Scientist: The target is a dissimilatory sulphite reductase D domain-containing protein from Chloroflexota, and the design is a 77-residue minibinder.

Target sequence: MSDEVTQELKDQIVEFFRKKGKMLTHRDVASGLSLDHKLCKKALTELVNAGTLEFTSFGGATFIKLPDA

Starting design: SYRLVRIKEILVFISKKGKVPVIIYDENDKQYGQEVSSSQFKKLAKDEYEVIIDNVTITLKKGGTVLVDEKGEFKAN

Here is the predicted structure of the unmutated complex.
């Protein structure tokens, strides 16, 4: 019922980045996990705010990635 | 040089860290945009935003246009 981002969703997204092993766009994540675009955006924003993910730029585009170790 | 880009979609991430990636997609789904500070950004409505670039306010609206430089970052008129 709620558009709330769950911890389970956040864990699913982080694991997706771990499996891919590279930086991804918002559309890559939403498509790859079959997520509603608004829900995906909200979840990615929360993960970036928490420092779990970060934004980066490449070739004039904005990507999201796991922070370097 | 700059190019005029037609805006198909706008994606903005509003973070607590005071940075706002402002992204647009053109008709071919190519990304353009830049990160701005929260003080340089304002949401006006659904699919409509203001961004301050070099002390000039530009408006980003779905279906509108925006100038971009060779890097793909926003350019004031």
């Amino acid at each position: 019922m709620s558009d709330e981002v769950t911890q389970e969703l956040k864990d699913q997204i982080v694991e997706f980045f771990r499996k891919k092993g590279k930086m991804l766009t918002h559309r890559d994540v939403a498509s790859g996990l079959s997520l509603d675009h608004k829900l995906c955006k909200k979840a990615l924003t929360e993960l970036v705010n928490a420092g779990t993910l970060e934004f980066t730029s490449f070739g004039g585009a904005t990507f999201i990635k796991l922070p370097d170790a | 040089s700059y190019r005029l880009v037609r805006i198909k979609e706008i994606l903005v991430f509003i973070s607590k860290k005071g940075k706002v990636p402002v992204i647009i997609y053109d008709e071919n789904d190519k990304q353009y945009g830049q990160e701005v500070s929260s003080s340089q950004f304002k949401k006006l409505a659904k699919d409509e935003y203001e961004v301050i670039i070099d002390n000039v306010t530009i408006t980003l609206k779905k279906g509108g246009t925006v100038l971009v430089d060779e890097k793909g970052e926003f350019k004031a008129n």

How does the binder sit on the target?

Colleague: The structures and outcomes I describe are computed predictions, plausible but untested by experiment. The binder presents three strands and a loop. On its first strand, Glu9 forms a salt bridge with target Arg27, and the Val12 backbone hydrogen-bonds to target Lys41. Binder Leu11 and Phe13 lie against the target's helical residues His26 and Lys41, and Phe13 also meets Phe55 on a target strand. In the following loop, binder Lys16 rests against target Asn49 and hydrogen-bonds to it through its own backbone.

On the binder's second strand, Pro21 contacts target Phe55 and Thr62, Ile23 meets that same threonine, and Tyr25 leans on target Arg27. On the third, Asp29 lies against that arginine and forms a salt bridge with it, while Gln31 touches target Ala61 and hydrogen-bonds to the backbone of target Thr62.

Scientist: What does the binder mutation F13S do?

Colleague: It is predicted to be strongly deleterious. The phenyl ring spans target His26, Lys41 and Phe55, and with serine the binder has no reliable placement. A small polar side chain probably leaves that surface uncovered. The starting design remains the parent, meaning the best design so far, on which each new mutant is built.

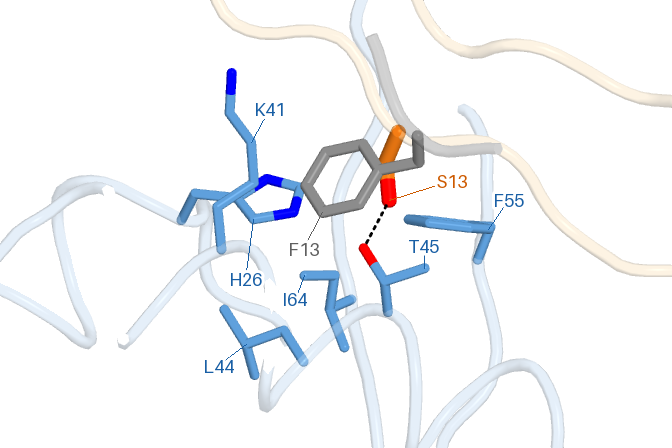
F13S, with the old side chain in gray, the new one in orange, and target residues including His26, Lys41 and Phe55 in blue. Throughout, dashed lines are the polar contacts of just the one model drawn; only those that persist from model to model count as bonds in the text.

Scientist: And Q31T, on the third strand?

Colleague: This mutant is predicted to be deleterious. Glutamine reaches past target Ala61 to the backbone of Thr62, whereas the mutant's position is uncertain. Threonine can hydrogen-bond too, but may be too short to do so here. Gln31 stays.

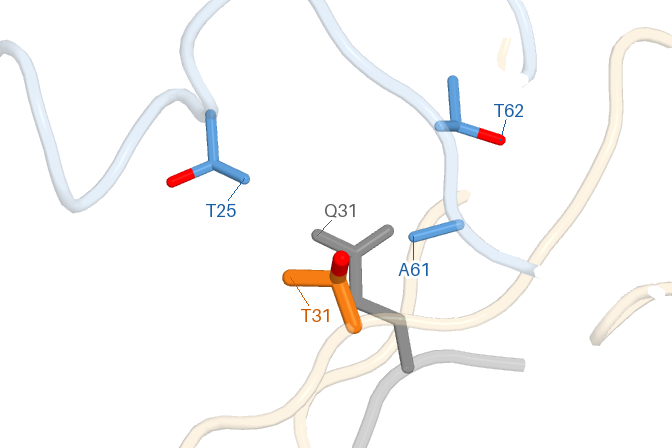
Q31T beside target Thr25, Ala61 and Thr62.

Scientist: How does P21H fare?

Colleague: The prediction is that it is beneficial. Proline touches target Phe55 and Thr62; histidine keeps only Phe55, while binder Gln31 now also lies against Thr62. An aromatic ring may suit Phe55, and replacing proline restores a backbone NH, which could help the second strand. The His21 mutant becomes the parent.

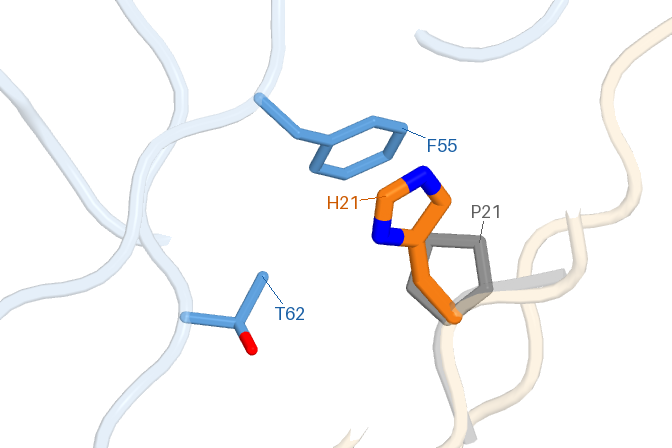
P21H with target Phe55 and Thr62.

Scientist: What happens with F13V?

Colleague: A large deleterious effect is predicted. In this parent, Phe13 contacts target Thr45 as well as His26, Lys41 and Phe55, and valine gives no dependable complex. Taken with the serine mutant, this suggests that hydrophobicity alone is insufficient and that the site needs the breadth of a ring. The parent keeps Phe13.

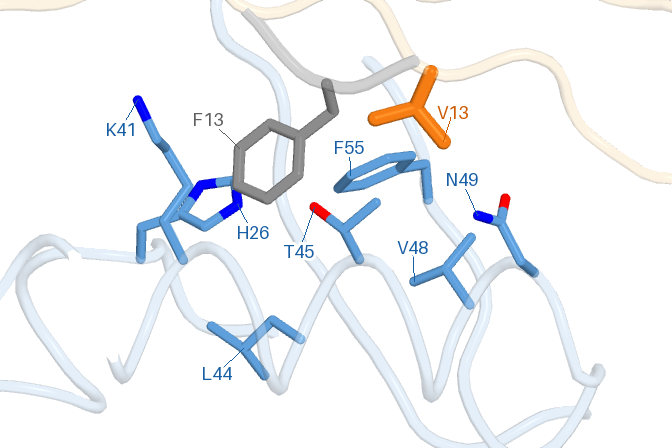
F13V among target residues including His26, Lys41, Thr45 and Phe55.

Scientist: What about Q31V?

Colleague: That is predicted to be highly deleterious, so it is dropped. The parent's glutamine lies along target Ala61 and Thr62 and bonds to the latter's backbone. The mutant cannot be placed with confidence, plausibly because valine has neither the reach nor the polar group for that bond.

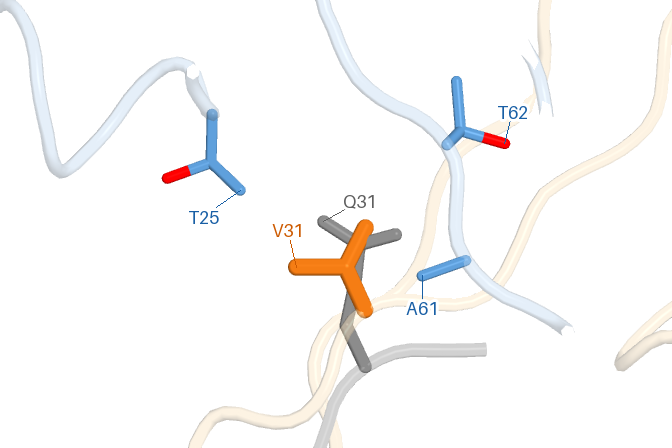
Q31V near target Thr25, Ala61 and Thr62.

Scientist: On the first strand, what does V12Y do?

Colleague: It is predicted to be severely deleterious, and Val12 stays. Valine bonds to target Lys41 through its backbone, which tyrosine could also do, yet the mutant has no well-defined arrangement on the target. The contact alone does not explain this. Perhaps compact, beta-branched valine holds the strand in the shape the bond requires.

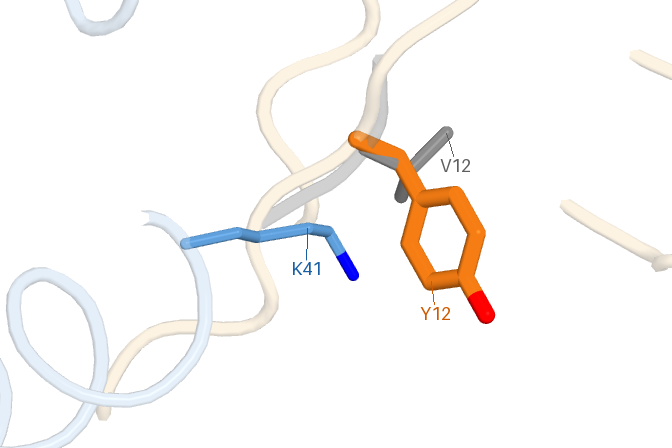
V12Y next to target Lys41.

Scientist: And D29F?

Colleague: Phenylalanine there is predicted to be strongly deleterious. Binder Asp29 forms a salt bridge with target Arg27, and the mutant's docking is unresolved. Aromatic rings can stack on arginine, but this position seems to need the negative charge. The aspartate is retained.

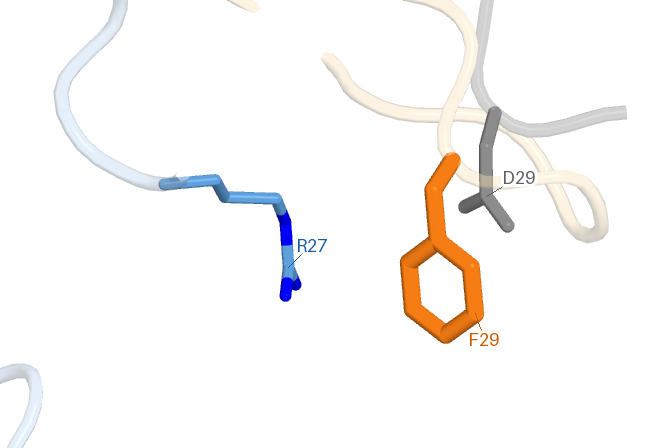
D29F with target Arg27.

Scientist: How does Y25Q compare with the parent?

Colleague: It is predicted to be deleterious by a wide margin and is set aside. Binder Tyr25 rests against target Arg27, while the glutamine mutant yields no trustworthy placement. The flat ring probably supports the arginine in a way that a flexible amide cannot.

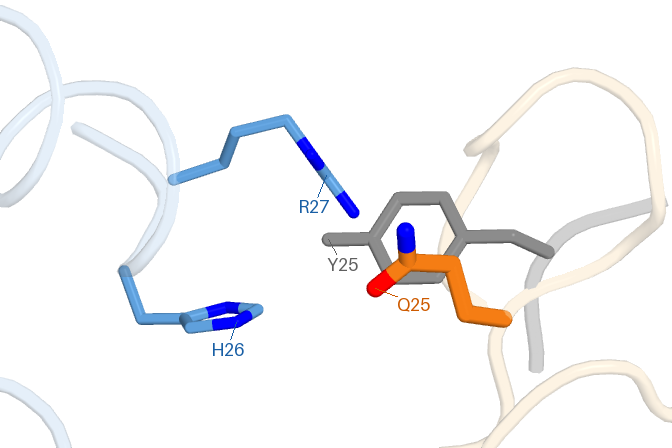
Y25Q beside target His26 and Arg27.

Scientist: What is the outcome for Q31H?

Colleague: This mutant is predicted to be very deleterious. Glutamine's contacts with target Ala61 and Thr62 give way to an uncertain complex. Histidine can donate a hydrogen bond, but its rigid ring may not present the donor to the Thr62 backbone as glutamine does. The parent is unchanged.

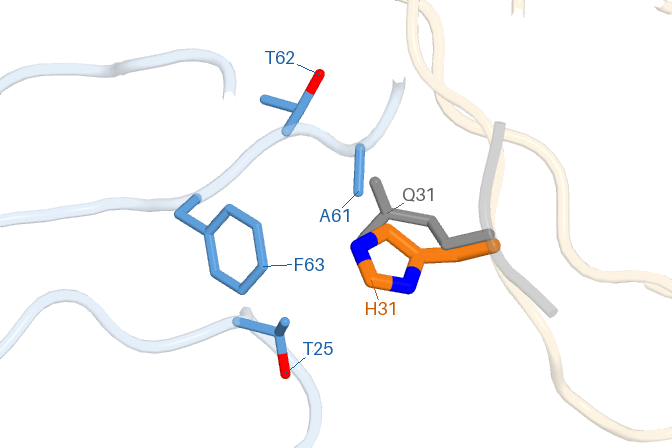
Q31H with target Thr25, Ala61, Thr62 and Phe63.

Scientist: And I23F, on the second strand?

Colleague: The predicted effect is strongly deleterious, so Ile23 stays. Isoleucine fits against target Thr62, and with phenylalanine no clear binding mode emerges. Both are hydrophobic, which points to size or shape: the ring may crowd this part of the interface.

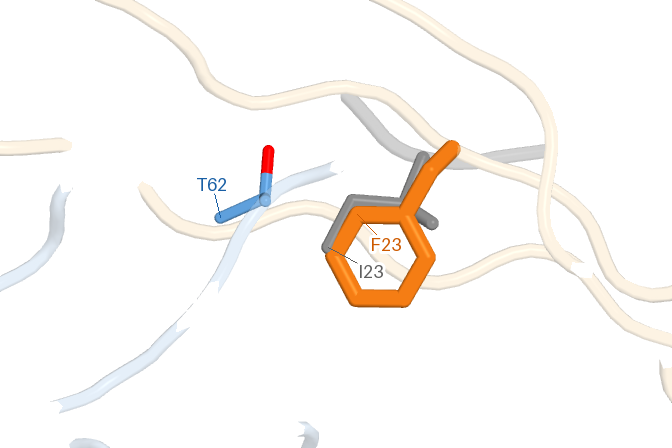
I23F next to target Thr62.

Scientist: What does V12N do?

Colleague: Like tyrosine, asparagine is predicted to be severely deleterious. The parent has its backbone bond to target Lys41, but the mutant's contacts are too uncertain to describe. Neither replacement is beta-branched, which fits the idea that valine steadies the strand. Val12 is kept.

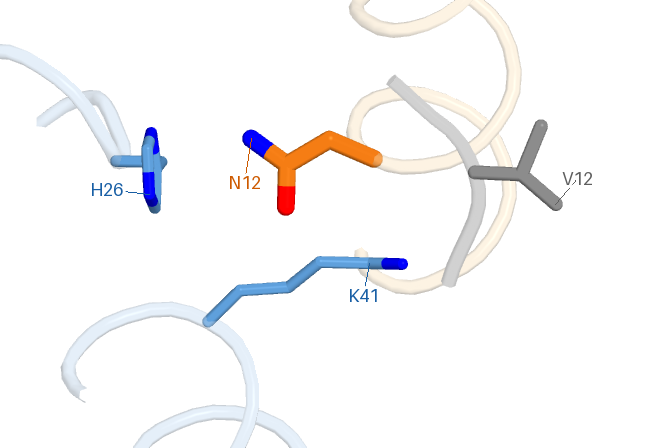
V12N, laid onto the parent's pose, with target His26 and Lys41.

Scientist: How about its neighbor, with L11S?

Colleague: That mutation is predicted to be highly deleterious and is not kept. Leucine covers target His26 and Lys41, and the serine mutant has no settled position. Although those target residues are polar, the histidine ring and lysine's hydrocarbon stem offer surfaces that probably favor a sizeable nonpolar partner.

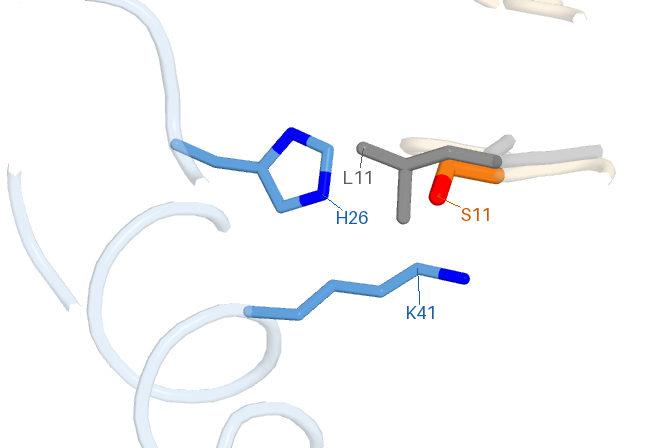
L11S beside target His26 and Lys41.

Scientist: In the binder's loop, what comes of S15N?

Colleague: A strongly deleterious result is predicted, so Ser15 remains. Serine only grazes target Asn49, yet the mutant cannot be reliably positioned. So faint a contact does not account for the effect, though the loop may need a small residue here.

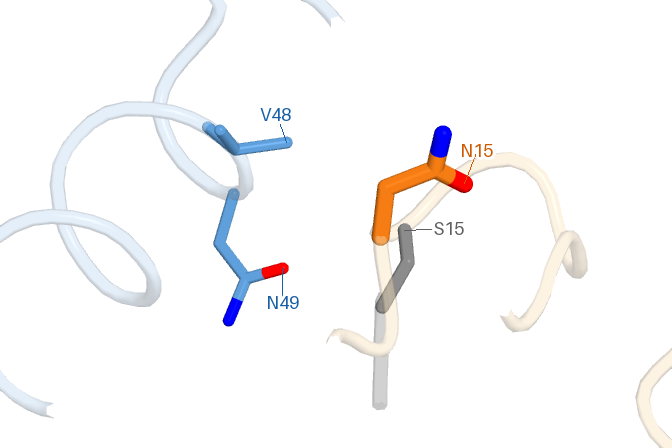
S15N near target Val48 and Asn49.

Scientist: And I14N, in the same loop?

Colleague: This one is predicted to be beneficial. Isoleucine and asparagine both just brush target Thr45 and Asn49, so the contacts offer no explanation. Asparagine may adopt the loop's backbone shape more easily than beta-branched isoleucine. The new parent carries Asn14 along with His21.

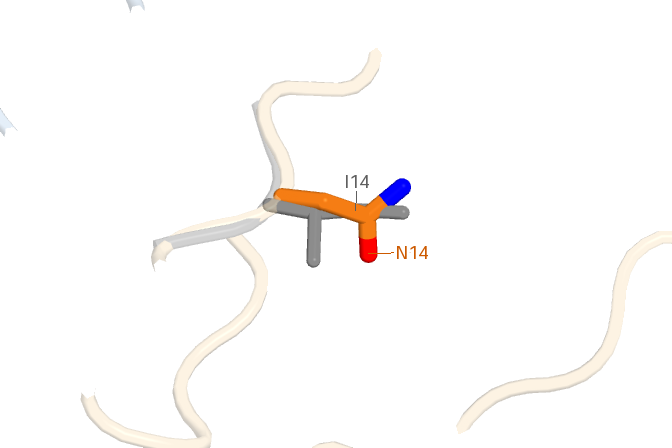
I14N, with no target residue close enough to be drawn.

Scientist: What does Q31L do in that parent?

Colleague: Leucine is predicted to be very deleterious, and glutamine stays. Binder Gln31 still lies against target Ala61 and Thr62 and bonds to the Thr62 backbone, while the mutant's placement is doubtful. Leucine has similar bulk but no polar tip. With threonine, valine and histidine, it suggests that both glutamine's reach and its amide matter.

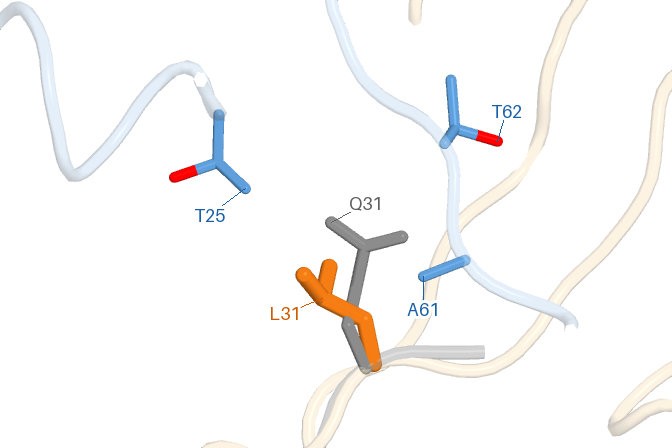
Q31L, laid onto the parent's pose, with target Thr25, Ala61 and Thr62.

Scientist: Further along that strand, what about Q34M?

Colleague: It is predicted to be strongly deleterious. Glutamine has only a glancing contact with target Thr62, and methionine makes no persistent contact with the target. The mutant also loses a hydrogen bond that the parent has between the backbones of binder Gly33 and target Gly60. The mutation may therefore act indirectly, by shifting the strand. Gln34 is retained.

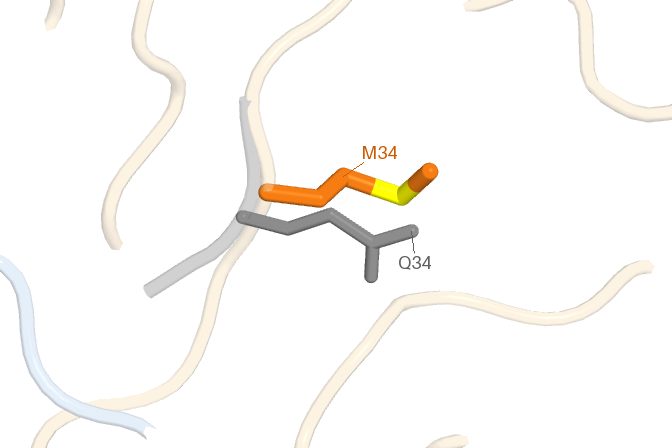
Q34M, with no target residue near enough to appear.

Scientist: How does N14T fare?

Colleague: Threonine is predicted to be deleterious, so Asn14 stays. Both residues skim target Thr45 and Asn49, and again the contacts do not explain the difference. Threonine is polar like asparagine but beta-branched like isoleucine, so backbone preference may count for more than polarity here.

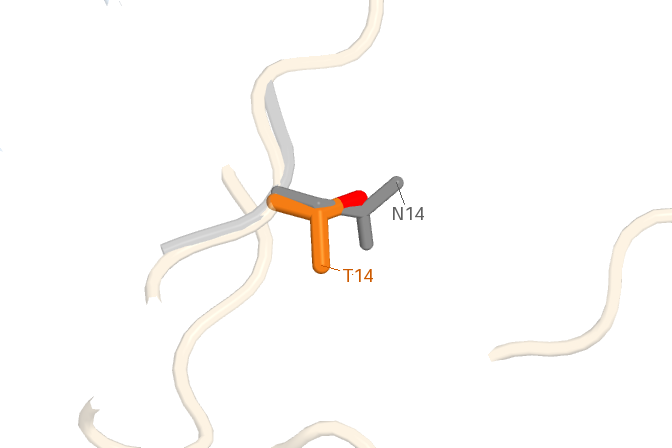
N14T, with no target residue within drawing range.

Scientist: And K16L?

Colleague: The mutation is predicted to be beneficial and is carried forward. Lysine lies against target Asn49 and bonds to it through the binder backbone. Leucine stays against Asn49 without that bond. A shorter, uncharged side chain may fit this helix surface well enough to outweigh the loss.

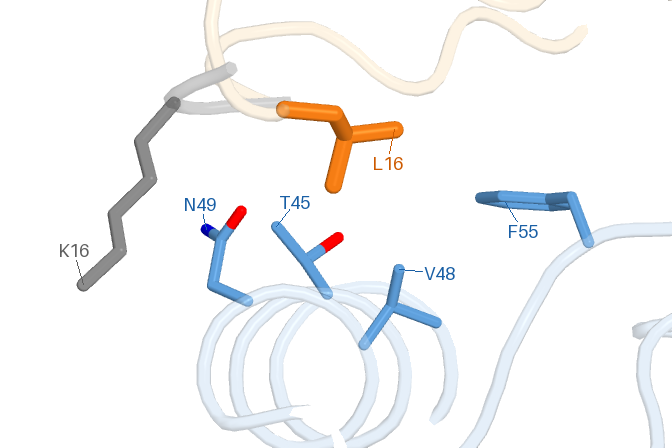
K16L with target Thr45, Val48, Asn49 and Phe55.

Scientist: Which design is best overall?

Colleague: The one combining P21H, I14N and K16L. Together they are predicted to be strongly beneficial relative to the start, and the interface is modelled with confidence.

Final design: SYRLVRIKEILVFNSLKGKVHVIIYDENDKQYGQEVSSSQFKKLAKDEYEVIIDNVTITLKKGGTVLVDEKGEFKAN

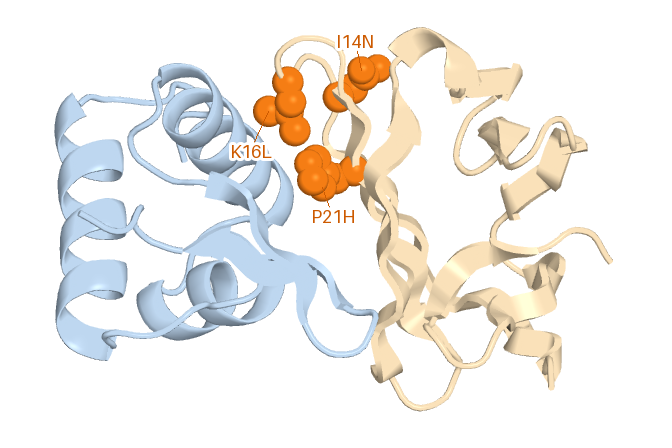
The whole final complex, with the target in pale blue, the binder in pale orange, and side chains that differ from the start as orange spheres.

Scientist: So what does this target want from a binder?

Colleague: The predictions favor substantial nonpolar side chains over target His26 and Lys41: leucine at binder position 11 and phenylalanine at 13, whose ring extends to target Phe55. Around target Arg27, they favor the binder's aromatic Tyr25 and acidic Asp29. Binder Glu9 also pairs with that arginine, though no mutant tests it. At target Ala61 and Thr62, they favor the long amide of binder Gln31, with Ile23 against the threonine. Backbone bonds from binder Val12 to target Lys41 and from binder Gly33 to target Gly60 complete the modelled interface.

The predicted gains come from binder His21 beside target Phe55, Leu16 against target Asn49, and Asn14 in the binder's loop. The predictions argue against shrinking binder residues 11 or 13, removing the ring at 25 or the charge at 29, enlarging 23, or replacing Gln31. They also favor keeping binder Val12, Ser15 and Gln34, since a side chain that scarcely meets the target may still hold the interface in shape.